Nanobody edits against a TubC docking domain protein

The target is a TubC N-terminal docking domain-containing protein from Pseudorhodoferax, and the sequence here may be a single domain of it. The site is mostly helical, with some loop residues, and mixes charged and hydrophobic side chains.

Target sequence: MTADRVCKLVFDAGMTMHADGAELVLKPAAKLTAELRALLVKHKADLLDFIRQADMLTAETLARAMAVCDRHDDSDQAREDMRREVIETPAHLKADLLEHFRQAYPGPGA

Starting nanobody: QVQLVESGGGLVQAGGSLRLSCAASGSISNIFAMGWYRQAPGKQRELVAAIFLDDSTYYADSVKGRFTLSRDNAKNTVYLQMNSLKPEDTAVYYCNVLQRRRYWGQGTQVTVSS

Here is the predicted structure of the unmutated complex.
Amino acid sequence: MTADRVCKLVFDAGMTMHADGAELVLKPAAKLTAELRALLVKHKADLLDFIRQADMLTAETLARAMAVCDRHDDSDQAREDMRREVIETPAHLKADLLEHFRQAYPGPGA
Amino acid sequence: QVQLVESGGGLVQAGGSLRLSCAASGSISNIFAMGWYRQAPGKQRELVAAIFLDDSTYYADSVKGRFTLSRDNAKNTVYLQMNSLKPEDTAVYYCNVLQRRRYWGQGTQVTVSS
């Protein structure tokens, strides 16, 4: 099972997951089943790498999302809503969100 | 251009249920996410629930266990089933989609009386 599929299972179970150094932190821990815990233990190194990579995409994704808002002269409220949703997009979809904006507006690239 | 039409709002007693619908039409290819925000008078607009292209769903903590978001992909429609409604759920509910840009509906009023 790939790291992104494990992240999706965690999110669909109603939890958030982030990396804190070498540890996975889940909230709320009370929703963590024995089956899901076993997957997290099995895939821990791959999950840490995946989450860190997903987090590194956030700066470019935000820049592209704000450029979309600029192109359409969006209000300050609409910009804040967009920023929040970029940040709140689950880890297993952050690369997809970046690619979504790249395809919609293939901007300057860097 | 994307148009969003909300329906299903209204007046309901506390503990009751409502089902909101939001139908998307127009240039509806490549939708990344669809969902619902709400805004009560004098409050900031808040994200209530969202469904992503892979059917992953987000719920605000204040509605978890009471609200259920679902999607009919053939109709490009999302539904928000709202159970165990409380007076604090009273707000204008706005559908939104993220396509190339974010689009918003005009809003539907939900009023929960005690």
């Amino acid at each position: 099972m790939t790291a992104d599929r494990v992240c999706k299972l965690v999110f669909d179970a109603g939890m958030t997951m982030h990396a804190d150094g070498a540890e996975l932190v889940l909230k709320p821990a009370a929703k963590l089943t024995a089956e899901l815990r076993a997957l997290l233990v099995k895939h821990k190194a791959d999950l840490l790498d995946f989450i860190r990579q997903a987090d590194m995409l956030t700066a470019e994704t935000l820049a592209r999302a704000m450029a979309v808002c600029d192109r359409h002269d969006d209000s300050d409220q609409a910009r804040e809503d967009m920023r929040r949703e970029v940040i709140e997009t689950p880890a297993h979809l952050k690369a997809d969100l970046l690619e979504h904006f790249r395809q919609a507006y293939p901007g300057p690239g860097a | 251009q994307v148009q969003l039409v909300e329906s299903g709002g209204g007046l309901v007693q506390a503990g009751g249920s409502l089902r909101l619908s939001c139908a998307a039409s127009g240039s509806i290819s490549n939708i990344f996410a669809m969902g619902w925000y709400r805004q009560a008078p004098g409050k900031q607009r808040e994200l209530v629930a969202a469904i992503f292209l892979d059917d992953s769903t987000y719920y605000a903590d204040s509605v978890k266990g009471r609200f259920t978001l679902s999607r009919d992909n053939a109709k490009n429609t999302v539904y928000l089933q709202m159970n165990s409604l409380k007076p604090e759920d009273t707000a204008v509910y706005y559908c939104n989609v993220l396509q190339r840009r974010r689009y918003w509906g005009q809003g539907t009023q939900v009023t929960v009386s005690s």

All structures and binding effects described here are computed, and none is measured. Residues are numbered sequentially along each chain, not by an antibody scheme. Each variant is made from and compared with the reference, the best design so far, initially the starting nanobody.

1. What does A33L do in CDR1, where the binder's alanine has no steady contact with the target? Predicted binding is about unchanged, so the reference stays. The leucine only grazes target E85, apparently too little to matter here, while binder R102 stops packing against E85 and binder W104 leaves target D81.

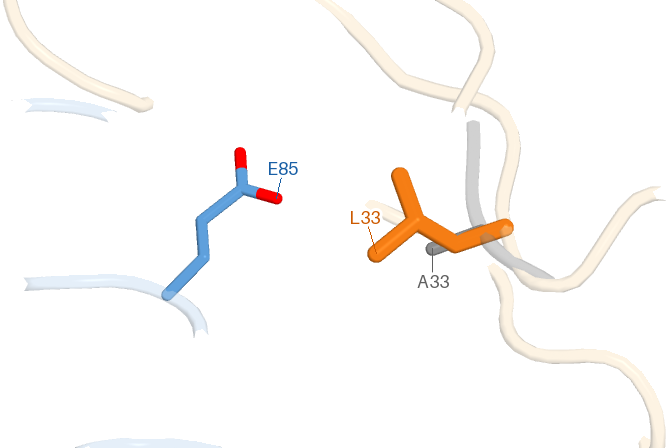
A33L beside target E85, with the old side chain in gray, the new one in orange and the target in blue. Here and below, any dashes link polar atoms that lie close in one sampled model; the text goes by what most predictions agree on, which may be fewer bonds.

2. In CDR3, binder R101 lies against target H72, hydrogen-bonds to it and forms a salt bridge with D74. What follows from R101N? Predicted affinity falls sharply. No reliable bound arrangement emerges, and the likely reason is that a short, neutral asparagine lacks the reach and charge to serve these partners.

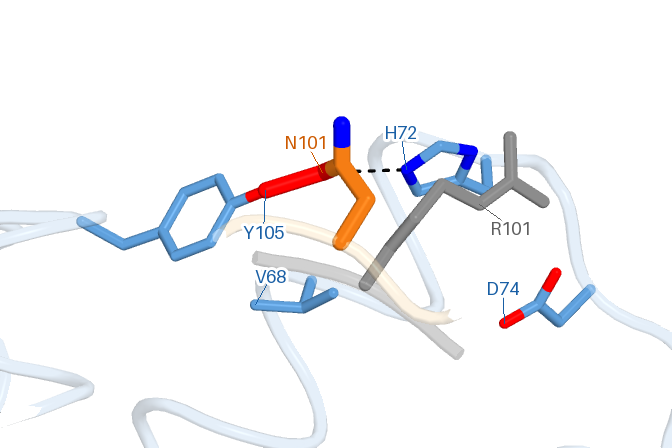
R101N with target V68, H72, D74 and Y105.

3. How about R102N next door, where the arginine rests against target M82 and E85 and pairs its charge with E85? The variant comes out far behind in the prediction. Its position on the target is uncertain, but a positive charge beside this glutamate is plausibly important.

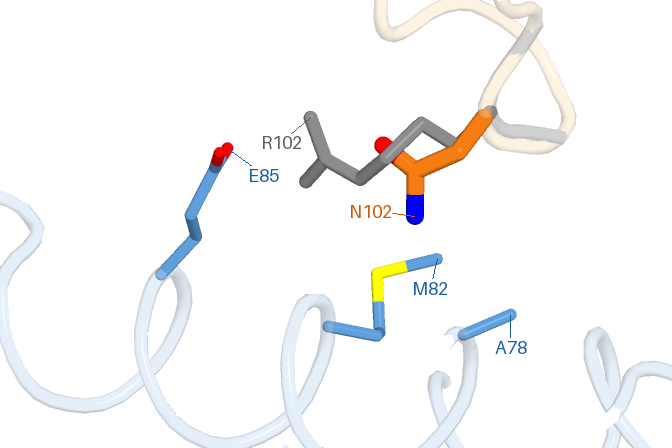
R102N, overlaid on the reference pose, with target A78, M82 and E85.

4. Binder N30 in CDR1 only brushes target H100, so what should we expect from N30I? The edit is predicted to impair binding severely, leaving no dependable model of the complex. So faint a contact does not explain this; perhaps the asparagine helps shape its own loop.

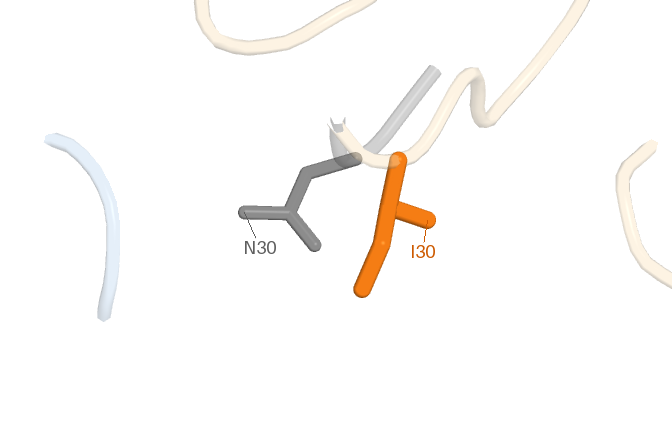
N30I, overlaid on the reference pose, with no target residue near enough to draw.

5. What happens when F32W enlarges the CDR1 ring that sits against target T89, D96, L97 and H100? The variant is predicted to bind more weakly. Tryptophan keeps these partners except D96, and packing is lost between binder F52, R102 and W104 and target P90, E85 and D81, respectively. The larger ring may fit poorly and shift the whole nanobody.

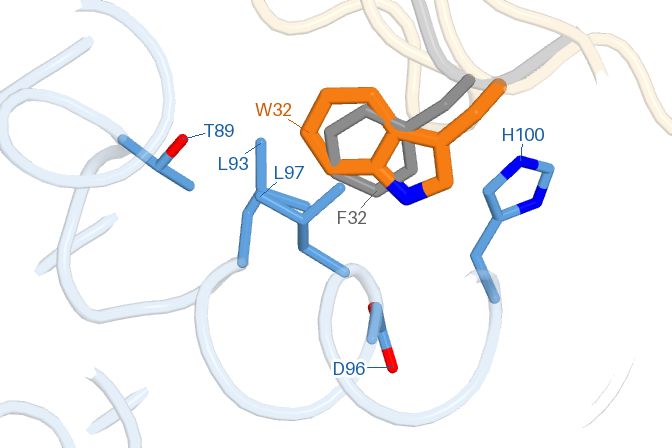
F32W among target T89, L93, D96, L97 and H100.

6. Binder R100 in CDR3 leans on target A104 and Y105. How does R100Y fare? The predicted effect is negative. Tyrosine keeps A104 but loses Y105, although binder Y58 now meets target F11. A long, flexible arginine probably follows this surface better than a rigid ring does.

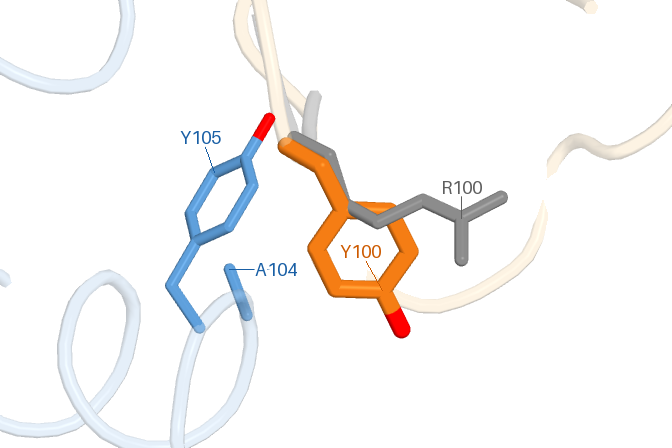
R100Y with target A104 and Y105.

7. What if L98H puts a polar ring in CDR3, where leucine nestles against target M82 and F101? Predicted affinity falls. Histidine retains both partners and also touches and hydrogen-bonds to target E85, but binder Y37 loses its hold on E85 and binder F52 leaves target P90. The new bond seems merely to displace an old one, while bringing polarity to a greasy patch.

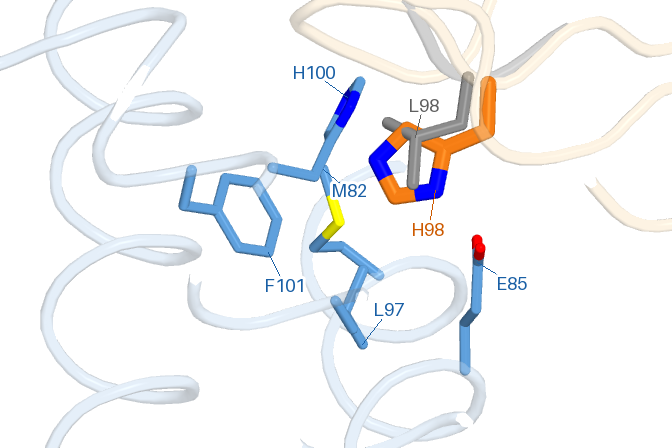
L98H among target M82, E85, L97, H100 and F101.

8. In CDR2, binder D54 lies against target K8 and L93, hydrogen-bonds to H92 and makes a backbone hydrogen bond to K8. What comes of D54N, which keeps the size and removes the charge? The variant is predicted to bind far more weakly. Asparagine only skims K8 and L93, the hydrogen bonds vanish, and packing against target D81 and P90 is reduced too. The negative charge probably helps hold this loop near the lysine.

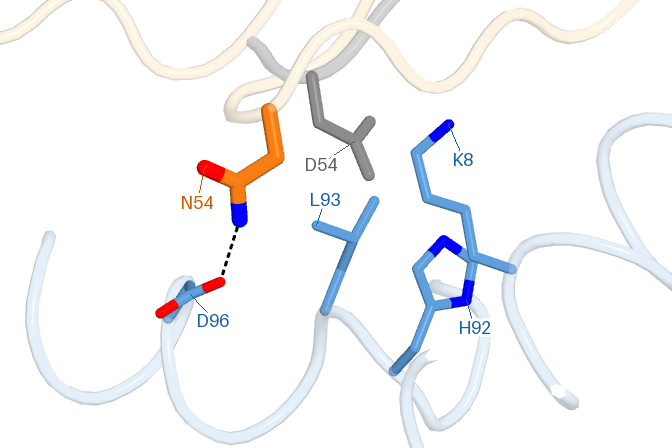
D54N with target K8, H92, L93 and D96.

9. And T57I, replacing a CDR2 threonine in glancing contact with target F11 and D12? It comes out ahead in the prediction and becomes the reference. Isoleucine still only brushes F11, so the contacts offer no explanation. A more hydrophobic branched side chain might steady the local structure.

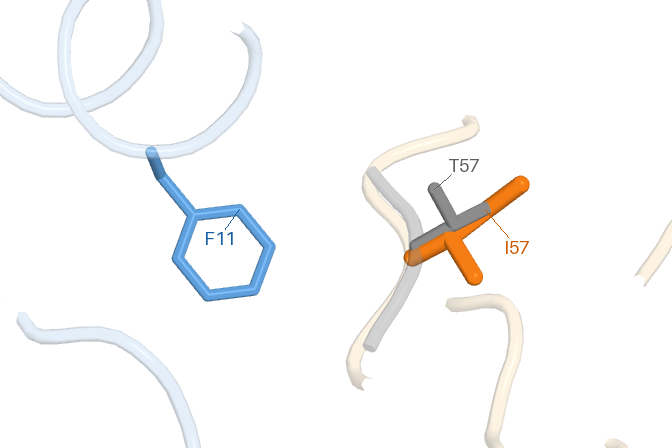
T57I beside target F11.

10. With I57 in place, what does D54L do to the aspartate's position among target K8, H92 and L93? The predicted effect is strongly negative, and the nanobody cannot be placed with confidence. Leucine, like asparagine, lacks the carboxylate, which supports the idea that this spot favors an acid.

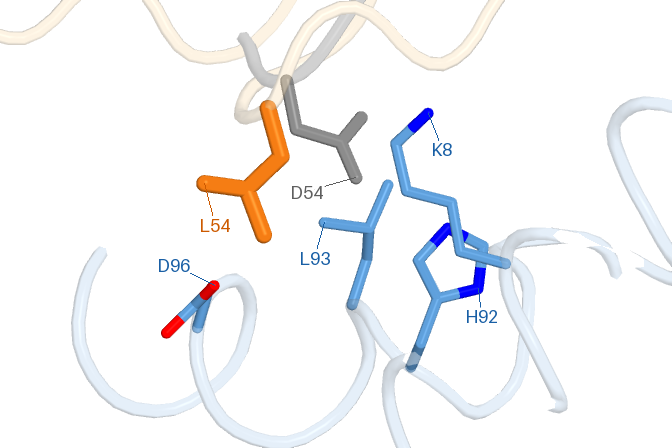
D54L with target K8, H92, L93 and D96.

11. Binder Y58 in CDR2 makes only faint contact with target F11 and E88. Where does Y58K lead? Predicted affinity rises, and the edit joins T57I in the reference. Lysine lies along F11, forms a salt bridge with E88 and hydrogen-bonds to that residue's backbone. A slender, flexible chain may fit here better than a ring, though this variant cannot separate shape from charge.

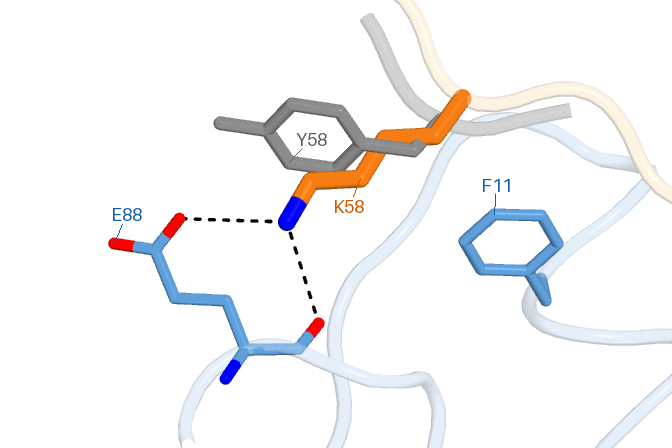
Y58K with target F11 and E88.

12. What is the effect of Q99T in CDR3, where glutamine is linked to target H100 by a backbone hydrogen bond? The edit is predicted to impair binding. Threonine keeps that bond, so the contacts leave the loss unexplained. Branching close to the backbone may alter the loop's preferred shape.

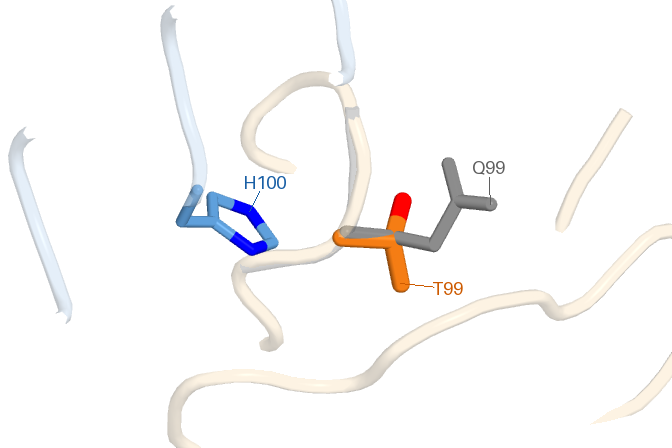
Q99T beside target H100.

13. Binder S56 in CDR2 sits against target F11 and hydrogen-bonds to K8 and H92. How does S56R compare? It comes out far behind in the prediction, with no trustworthy bound structure. Arginine is probably too large for the space serine occupies, and its charge may also be unwelcome near K8.

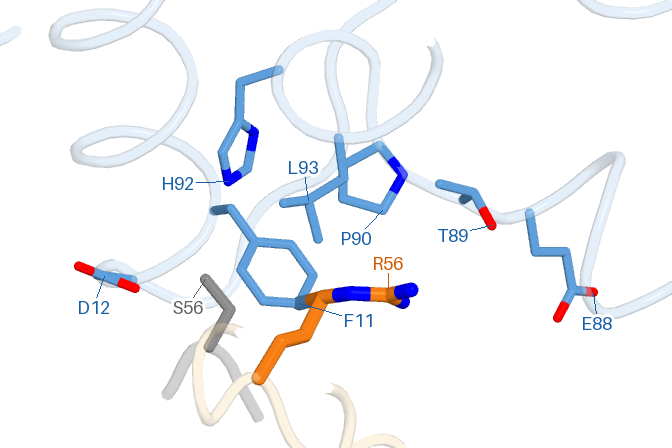
S56R among target F11, D12, E88, T89, P90, H92 and L93.

14. What does A33L do now that I57 and K58 are present, with the alanine still lacking a steady partner? This variant is predicted to bind more tightly and becomes the reference. Leucine settles against target E85, binder S56 gains a hydrogen bond to target D12, and binder L98 picks up contact with target M82, although binder Y37 loses its hydrogen bond to E85. Since the same edit was neutral earlier, the CDR2 changes may seat the nanobody so that leucine can reach the glutamate.

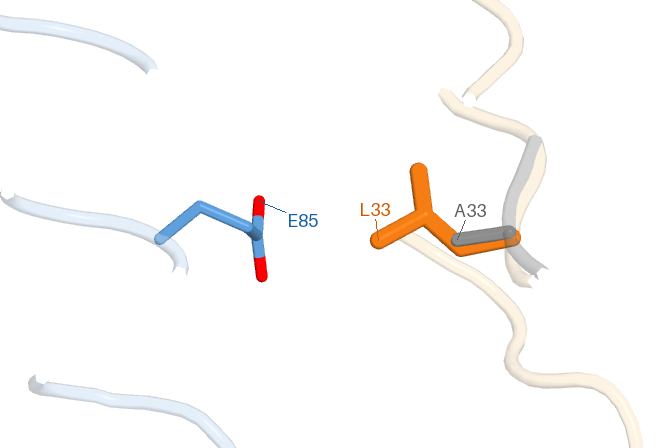
A33L beside target E85.

15. What about L98P, at the CDR3 leucine that covers target M82 and F101? Predicted affinity falls steeply, and no convincing complex appears. Proline has less reach, restricts the backbone and removes an amide hydrogen, so it could spoil both the hydrophobic contact and the shape of CDR3.

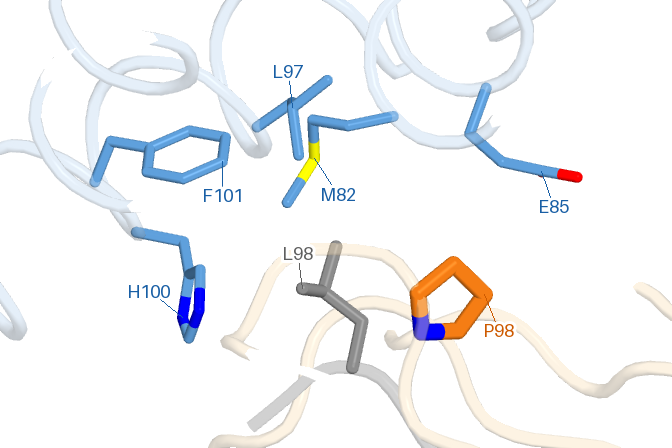
L98P among target M82, E85, L97, H100 and F101.

16. In the current reference, binder F32 presses against target D96, L97 and H100. What happens with F32I, hydrophobic but without a ring? The variant is predicted to bind much more weakly. Its contacts cannot be read reliably, but a short, branched chain probably cannot reproduce the broad, flat face of phenylalanine.

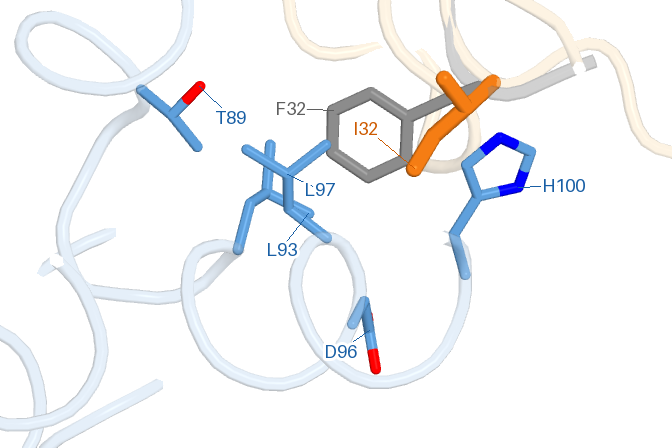
F32I among target T89, L93, D96, L97 and H100.

17. How does S56L turn out, given that the serine now hydrogen-bonds to target K8, D12 and H92 while touching F11? The predicted effect is strongly negative, and the binding geometry is left unresolved. Leucine is uncharged, so the problem it shares with arginine is likely added bulk, loss of the hydroxyl, or both.

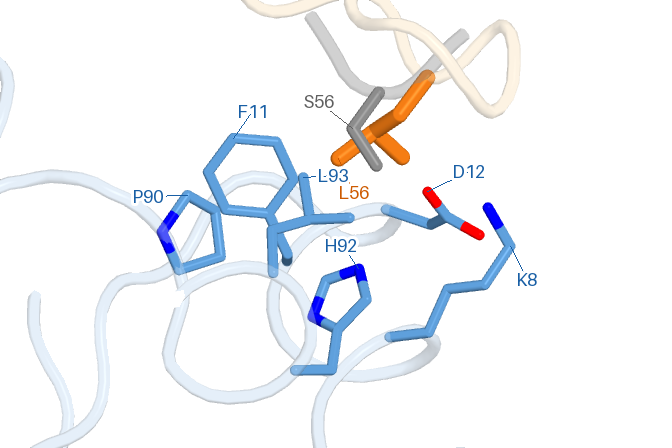
S56L among target K8, F11, D12, P90, H92 and L93.

18. Binder K58 rests on target F11 and holds E88 through a salt bridge and a hydrogen bond to its backbone. What does K58M change? Predicted affinity stays about level, and the reference keeps lysine. Methionine simply lies against E88; elsewhere binder Y37 regains its bond to target E85, and binder R102 replaces L98 against target M82. The salt bridge thus appears dispensable, either because a flexible chain is enough or because these shifts compensate.

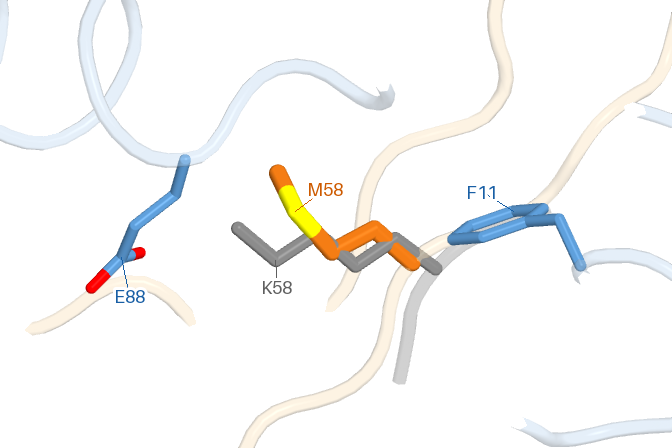
K58M with target F11 and E88.

19. What of F32L, which replaces the ring against target D96, L97 and H100 with a chain that branches farther out than isoleucine? It is predicted to impair binding greatly, and no well-defined pose is found. Taken with isoleucine and tryptophan, this suggests that the position needs both an aromatic face and the size of phenylalanine.

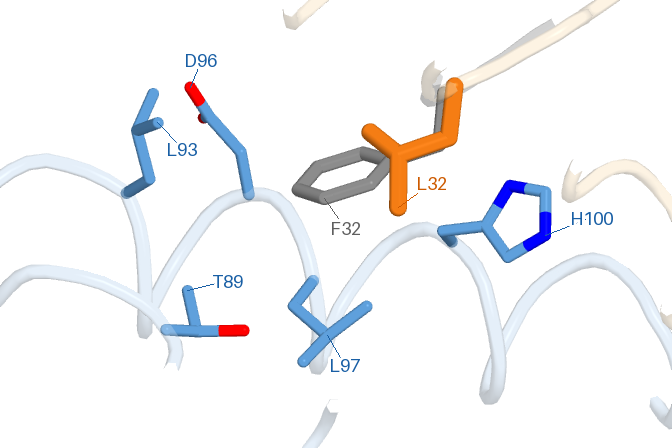
F32L among target T89, L93, D96, L97 and H100.

The best design overall is A33L/T57I/Y58K. It is predicted to bind far more tightly than the starting nanobody, and its interface is modelled with confidence.

Final sequence: QVQLVESGGGLVQAGGSLRLSCAASGSISNIFLMGWYRQAPGKQRELVAAIFLDDSIKYADSVKGRFTLSRDNAKNTVYLQMNSLKPEDTAVYYCNVLQRRRYWGQGTQVTVSS

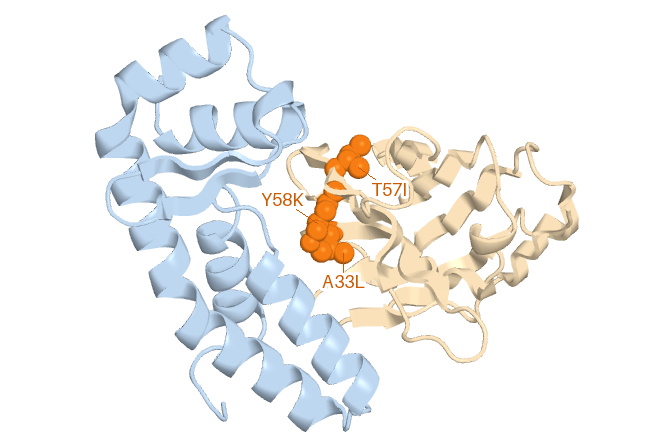
The whole final complex, with the target pale blue, the binder pale orange and the side chains that differ from the start as orange spheres.

What, then, does this target want from a binder? In CDR1, the predictions favor phenylalanine at 32 against target L97 and H100, and leucine at 33 against target E85 once the CDR2 edits are present. In CDR2, they favor an acid at 54 and a small hydroxyl side chain at 56, both facing target K8 and H92. They also prefer isoleucine at 57 and a long, flexible chain at 58 near target E88, where lysine and methionine do about equally well.

In CDR3, the predictions favor leucine at 98 on target M82 and F101, arginine at 100 along target A104 and Y105, and arginines at 101 and 102 paired with target D74 and E85. Binder F52 on target P90 and L93, and the framework residues Y37, R45 and W104 around target D81, complete the modelled interface, though no variant tests them.

The predictions argue against removing the charges at binder positions 54, 101 and 102, adding bulk at 56, enlarging or removing the ring at 32, and putting histidine or proline at 98. They also favor keeping N30 and Q99, whose value is not evident from their contacts.